Side-chain swaps in a nanobody against a pentapeptide repeat protein

The target was a bacterial pentapeptide repeat-containing protein.

Target sequence: MQTQGSAASALVDGETAYYLKTFTALALADARLDGIEFESCTFVDCDLSSATLRRCRFIDCSFQGCTLNHAQLSSTRFTSTVFERCRLVGINWTAVDWSRLTRDAQVGFRDCVLNESSFFGLALDALVLQSCKAHAVDFREARLRAADLTFSDFSSALFGRTDLSEADFSEATNYDIDVLNNVVRHAKFSRFEAVRLLQGLDIEVVD

Starting nanobody, numbered sequentially: QVQLQESGGGLVQAGGSLRLSCAASGNLFRYNAMGWYRQAPGKEREFVAAINNRGSTNYADSVKGRFTISRDNAKNTVYLQMNSLKPEDTAVYYCASDDDDYWGQGTQVTVSS

Computed backbone of the complex, before any changes:
Amino acid sequence: MQTQGSAASALVDGETAYYLKTFTALALADARLDGIEFESCTFVDCDLSSATLRRCRFIDCSFQGCTLNHAQLSSTRFTSTVFERCRLVGINWTAVDWSRLTRDAQVGFRDCVLNESSFFGLALDALVLQSCKAHAVDFREARLRAADLTFSDFSSALFGRTDLSEADFSEATNYDIDVLNNVVRHAKFSRFEAVRLLQGLDIEVVD
Amino acid sequence: QVQLQESGGGLVQAGGSLRLSCAASGNLFRYNAMGWYRQAPGKEREFVAAINNRGSTNYADSVKGRFTISRDNAKNTVYLQMNSLKPEDTAVYYCASDDDDYWGQGTQVTVSS
């Protein structure tokens, strides 16, 4: 029972820009946010499940312990924005308004659940996707050069025509990467899990 | 909304150097990716260089090692230092921003042999 005085900030009808705000425990499930700009804002324990974030901008923002499952991000832009301990199930990242000028990732993920999300065809150089659950995530045709994919679980994730040059899969598990159909030059793989890379070569691995 | 104004073009002999400037308006310049494109007569406009909000750079293969993009966030300005210029670098150079669908008039760079 509390929150009124302890909630740092609230969204105000008609206000389209926020700077240096912390939003705690906002109940925004199914909310529709349109054309709102957040600069240097922090979202803590907010519920944005199935929210529609249309034409929003998140600049230098942090999401901590938030749920954004099935949120729709049509034409929303992210710049230098990080997600930590978030649930991001079923997100179509291809609907985001990505820079045409640069190829580096403008989002990062640590300790997140990204299941059933899509990064199809995106350029996300140096993406941080560390200690995440990425079940059935679509990475086909993505550019993930020098990505930090460490400690992540890629069960049923799709890799096809994906550029993984210099990507770090140390301590990652359950990936299924056809090395004949993906670029893995200089990528790092943990020794025992690396045997999974042989699955696409139609060979018999024996003890 | 960002407005862009290019300057610094001119005539230079092969092997020479030029520095282009692009002054940008807007409060969010330091968060925008900025870049340069060029268009030679009879050719499609092509990417030259970009710099993101964190200072990370990306270059077309044809200019790597010769051109350097940089930014000064205090002056809302992005620069293109062009060294070892070649006649094939002759073009109109346009500044671009992530927030902007518009091009300025561009600045002409002419490299004589």

All structures and binding outcomes here came from a prediction model, and none was measured.

From what the model said, proline in place of the binder's Asn32 with valine in place of Asp98 likely weakened binding. Asn32 in CDR1 had only grazed the target's Arg57, but Asp98 in CDR3 had formed a salt bridge with its Arg77 and a hydrogen bond with its Ser99. Valine's side chain can make neither, and the variant had no reliable pose.

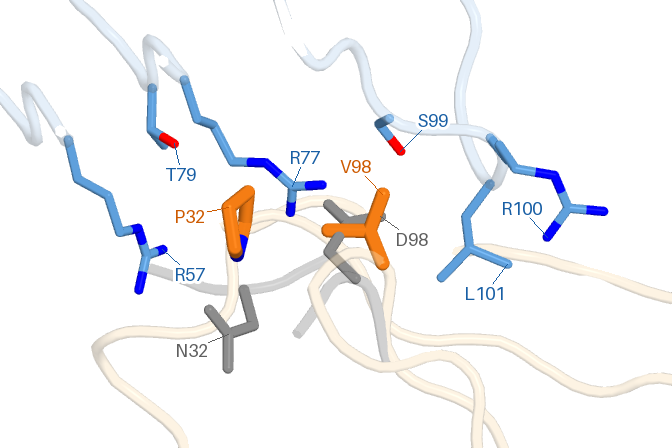
Pro32 and Val98 overlaid on the earlier pose near target Arg57 and Arg77, with old side chains gray, new ones orange and target residues blue. Throughout, dashed lines are the polar contacts of just the one model drawn; the text goes by what most predictions agree on, which may be fewer bonds.

Arginine in place of Tyr31 with valine in place of Asn53 lowered the predicted affinity. Tyr31 had lain against the target's Glu39 and Ile59, while Asn53 in CDR2 had hydrogen-bonded to its Ser80 and Gln106. Losing the ring or the amide could have mattered, but the new placement was too uncertain to tell.

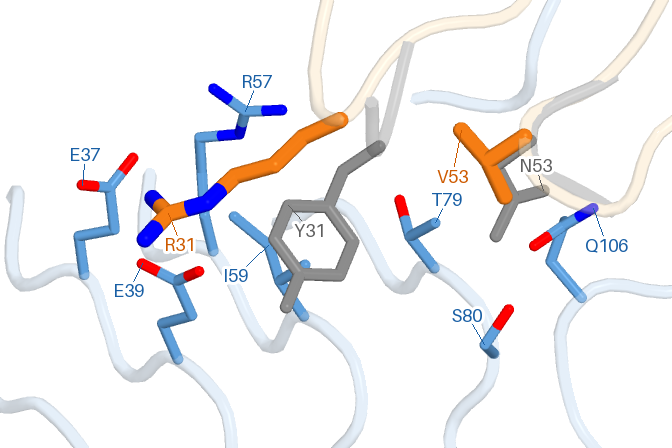
Arg31 and Val53 overlaid on the earlier pose near target Glu39, Ile59 and Ser80.

With aspartate in place of Tyr31 and threonine in place of Asp98, modelled binding seemed weaker than for the current lead, still the starting nanobody. No dependable pose emerged. Aspartate may have been repelled by the target's Glu39, and threonine had no charge to offer its Arg77.

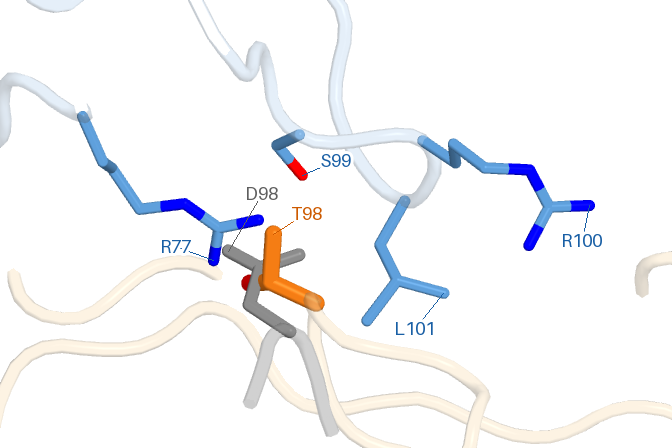
Thr98 overlaid on the earlier pose beside target Arg77 and Ser99.

The model suggested that lysine in place of Asn52 with asparagine in place of Arg54 diminished binding. The original CDR2 residues had hydrogen-bonded to the target's Asp104 and Ser80, respectively. Lysine might seem a natural partner for Asp104, but no trustworthy pose supported that pairing.

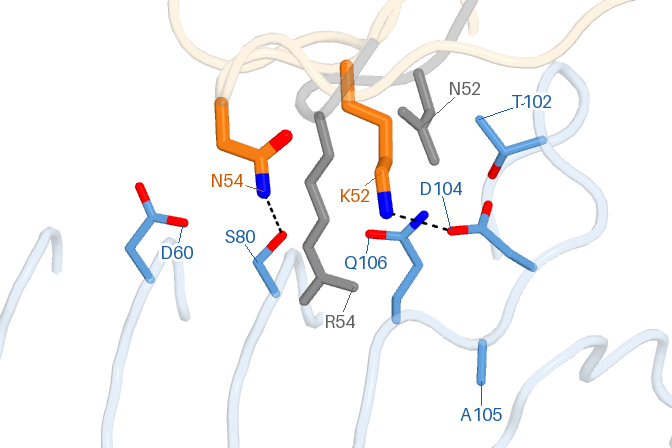
Lys52 and Asn54 with target Ser80, Thr102 and Asp104.

Threonine in place of Ala33 with valine in place of Asp98 cut the predicted affinity sharply, leaving the pose unresolved. Ala33 in CDR1 had rested on the target's Leu101. Threonine brought a hydroxyl toward that greasy side chain, a possible cost on top of the missing salt bridge.

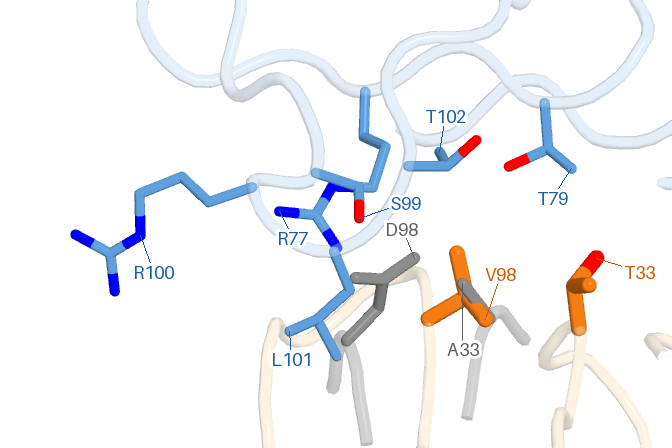
Thr33 and Val98 with target Arg77 and Leu101.

For aspartate in place of Ala33 with threonine in place of Asn53, computed binding fell far below the current lead's. The model could not place this variant with confidence. A charge beside the target's Leu101 was plausibly costly, and threonine may have been too short to reach both its Ser80 and Gln106.

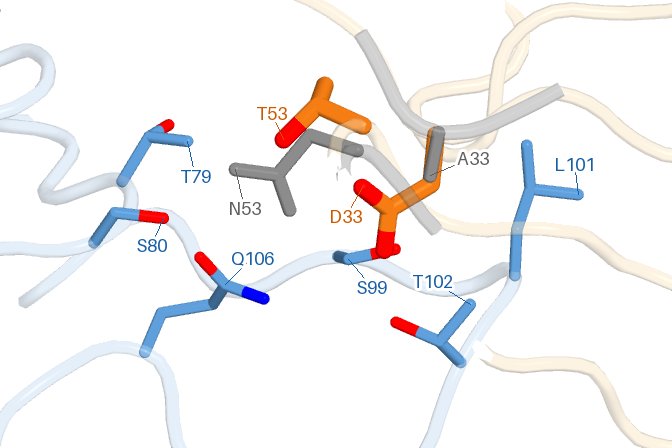
Asp33 and Thr53 overlaid on the earlier pose near target Ser80, Leu101 and Gln106.

Going by the model, leucine in place of Tyr31 with serine in place of Asn53 likely reduced binding. Leucine lacked the flat ring that had met the target's Ile59, and serine shortened the polar reach toward its Gln106. Without a firm pose, both explanations stayed tentative.

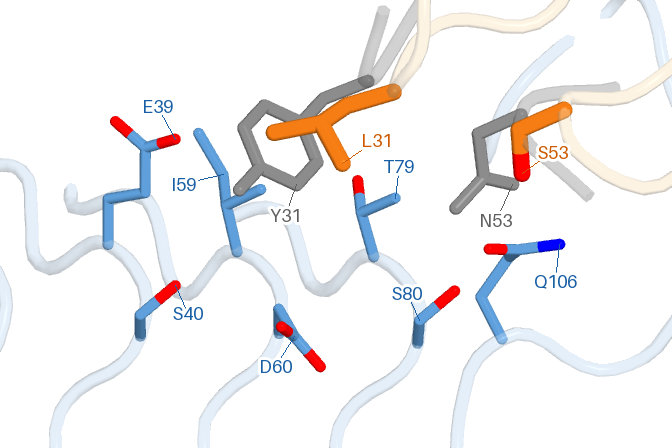
Leu31 and Ser53 with target Ile59, Ser80 and Gln106.

Glycine in place of Asn52 with threonine in place of Asn58 raised the predicted affinity, and this design became the current lead. The swapped CDR2 residues hardly explained it: Gly52 lost the bond to the target's Asp104 and only brushed its Thr102, while Thr58 made no lasting contact. CDR1 may instead have settled better, since the binder's Leu28, Tyr31 and Ala33 gained packing on the target's Ile59, Asp60 and Thr102, respectively. However, Tyr31 lost its bond to the target's Glu39, and Asn53 its packing on Thr79.

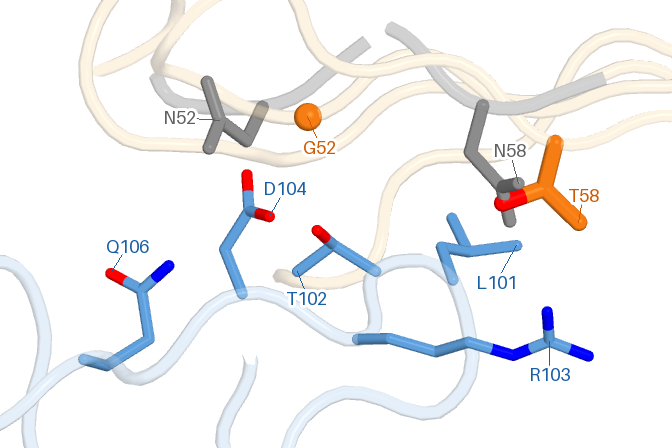
Gly52 and Thr58 with target Leu101, Thr102 and Asp104.

With leucine in place of Thr58 and tyrosine in place of Asp99, modelled binding appeared stronger than for the current lead, and both swaps were kept. Leu58 reached the target's Thr102 and Arg103. In CDR3, Tyr99 gave up aspartate's salt bridge to the target's Arg57, but packed on and hydrogen-bonded to its Glu37 and made backbone hydrogen bonds with its Arg57 and Arg77. Either swap could have supplied the gain.

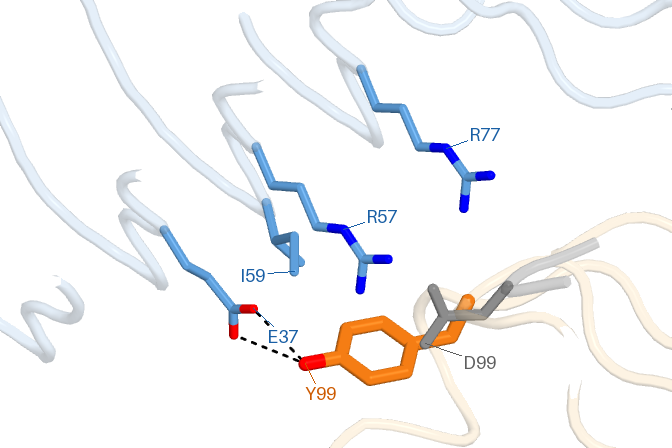
Tyr99 with target Glu37, Arg57 and Arg77.

The model indicated that leucine in place of Ile51 with serine in place of Asn53 greatly weakened binding. Ile51 had scarcely met the target's Leu101, whereas Asn53 still bonded to its Ser80 and Gln106. No reliable pose remained. Losing the amide seemed the likelier cause, though the neighboring swap could have reshaped CDR2.

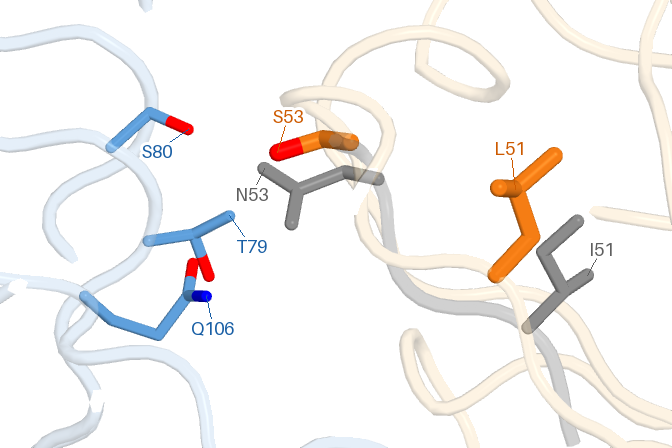
Leu51 and Ser53 with target Thr79, Ser80 and Gln106.

Isoleucine in place of Gly35 with histidine in place of Arg54 lowered the predicted affinity steeply and left the placement uncertain. Arg54 by then had a salt bridge to the target's Asp104 and a hydrogen bond to its Ala105 backbone, which the shorter, mostly neutral histidine would struggle to keep. Gly35 had just skimmed the target's Leu101, so isoleucine may have crowded it.

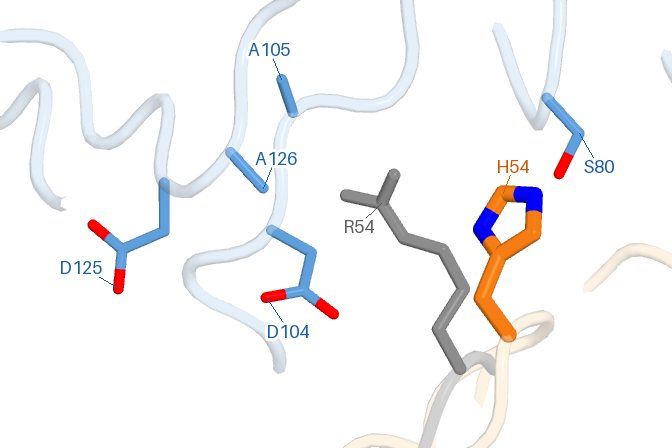
His54 with target Asp104 and Ala105.

For tyrosine in place of Ala50 with phenylalanine in place of Leu58, computed binding looked far weaker than for the current lead. Ala50 had already packed on the target's Leu101, and Leu58 on its Thr102 and Arg103. Two rings may have overfilled this space, though there was no credible pose to check.

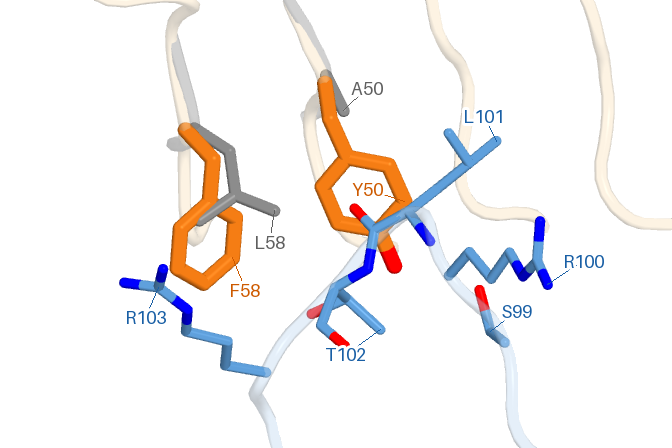
Tyr50 and Phe58 overlaid on the earlier pose near target Leu101, Thr102 and Arg103.

According to the model, isoleucine in place of Ala33 with tyrosine in place of Ala96 likely strengthened binding, giving a new current lead. Ile33 kept alanine's contacts with the target's Leu101 and Thr102 and added Gln106. Tyr96 in CDR3 packed on Leu101, which Ala96 had hardly reached, so the pair probably enclosed that leucine better. The binder's Asn27 and Tyr31 also gained hydrogen bonds to the target's Tyr19 and Ser80, respectively, while its Tyr37, Arg54 and Asp98 each lost some packing.

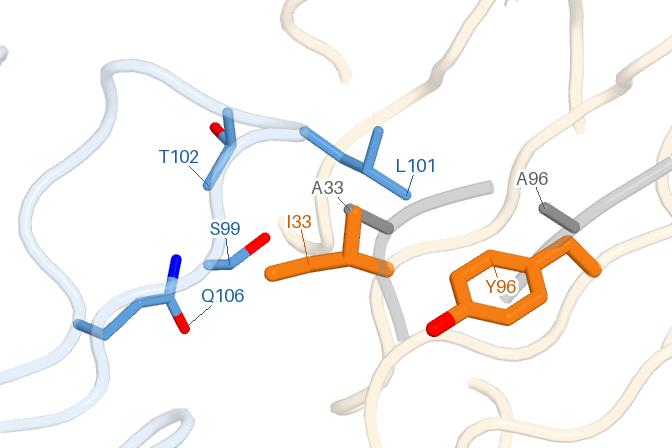
Ile33 and Tyr96 with target Leu101, Thr102 and Gln106.

Leucine in place of Tyr31 with serine in place of Tyr99 caused a large drop in predicted affinity. Leu31 held none of tyrosine's contacts with the target's Ile59, Asp60 and Ser80. Ser99 kept the backbone bond to the target's Arg57 and touched its Thr79, but lost its Glu37 and Ile59. The binder's Leu28 also left Ile59, so uncovering that hydrophobic residue was a plausible cause.

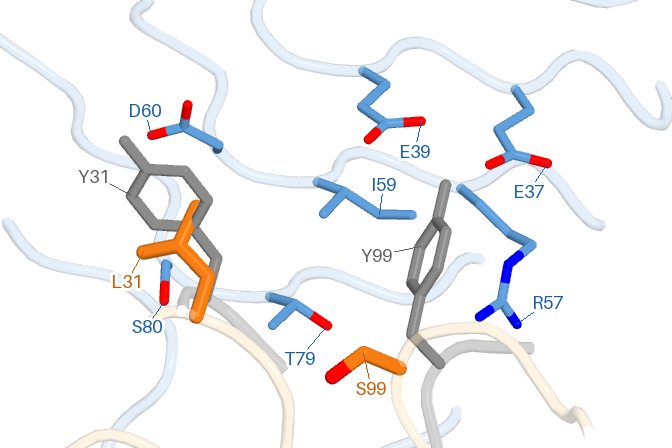
Leu31 and Ser99 with target Glu37, Arg57 and Ile59.

With leucine in place of Tyr31 and threonine in place of Ile33, modelled binding came out far below the current lead's. Leu31 retained only the target's Asp60, Thr33 retained only its Leu101, and the binder's Leu28 again lost Ile59. The smaller side chains apparently loosened CDR1 at both hydrophobic spots.

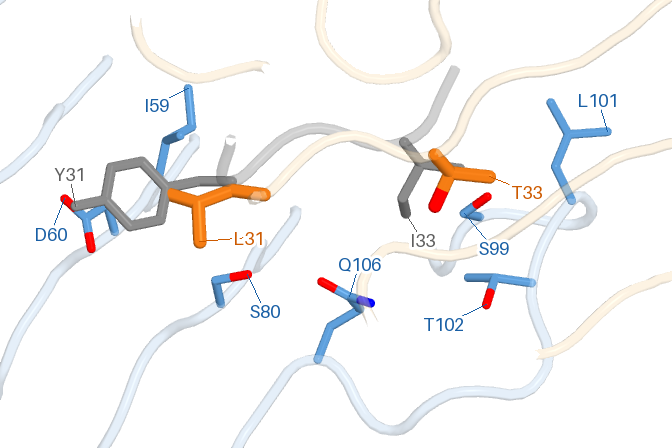
Leu31 and Thr33 with target Ile59, Asp60 and Leu101.

The best design overall carried Ile33, Gly52, Leu58, Tyr96 and Tyr99. It was predicted to bind far better than the starting nanobody, with a confidently modelled interface.

Final sequence: QVQLQESGGGLVQAGGSLRLSCAASGNLFRYNIMGWYRQAPGKEREFVAAIGNRGSTLYADSVKGRFTISRDNAKNTVYLQMNSLKPEDTAVYYCYSDYDDYWGQGTQVTVSS

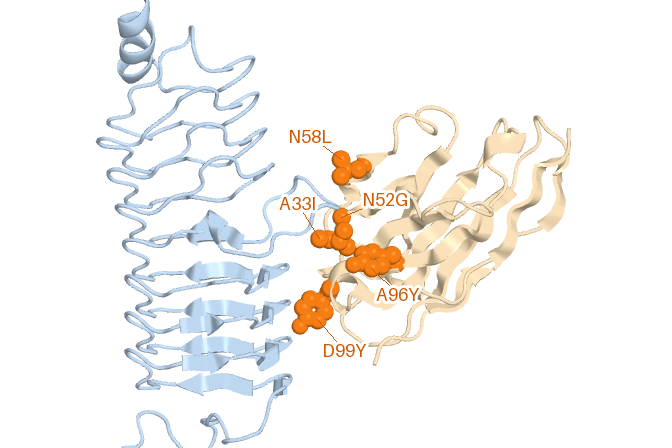
The whole final complex, with the target pale blue, the binder pale orange and side chains differing from the start as orange spheres.

Because the swaps came in pairs, single-position preferences remained inferences. The predictions favored a hydrophobic enclosure for the target's Leu101, built from the binder's Ile33, Phe47, Ala50, Leu58 and Tyr96. They also favored covering the target's Ile59 with Leu28, Tyr31 and Tyr99, the last of which reached its Glu37 too. Around these patches they favored polar partners: an acid at binder position 98 for the target's Arg77, asparagine at 53 for its Ser80 and Gln106, and arginine at 54 for the backbone of its Ala105 and Ala126.

Designs fared worse in the predictions when they replaced Tyr31, Asn53, Arg54 or Asp98, shrank Tyr99 to serine, put a polar residue at 33 or lysine at 52, or added bulk at 35 or at 50 and 58 together.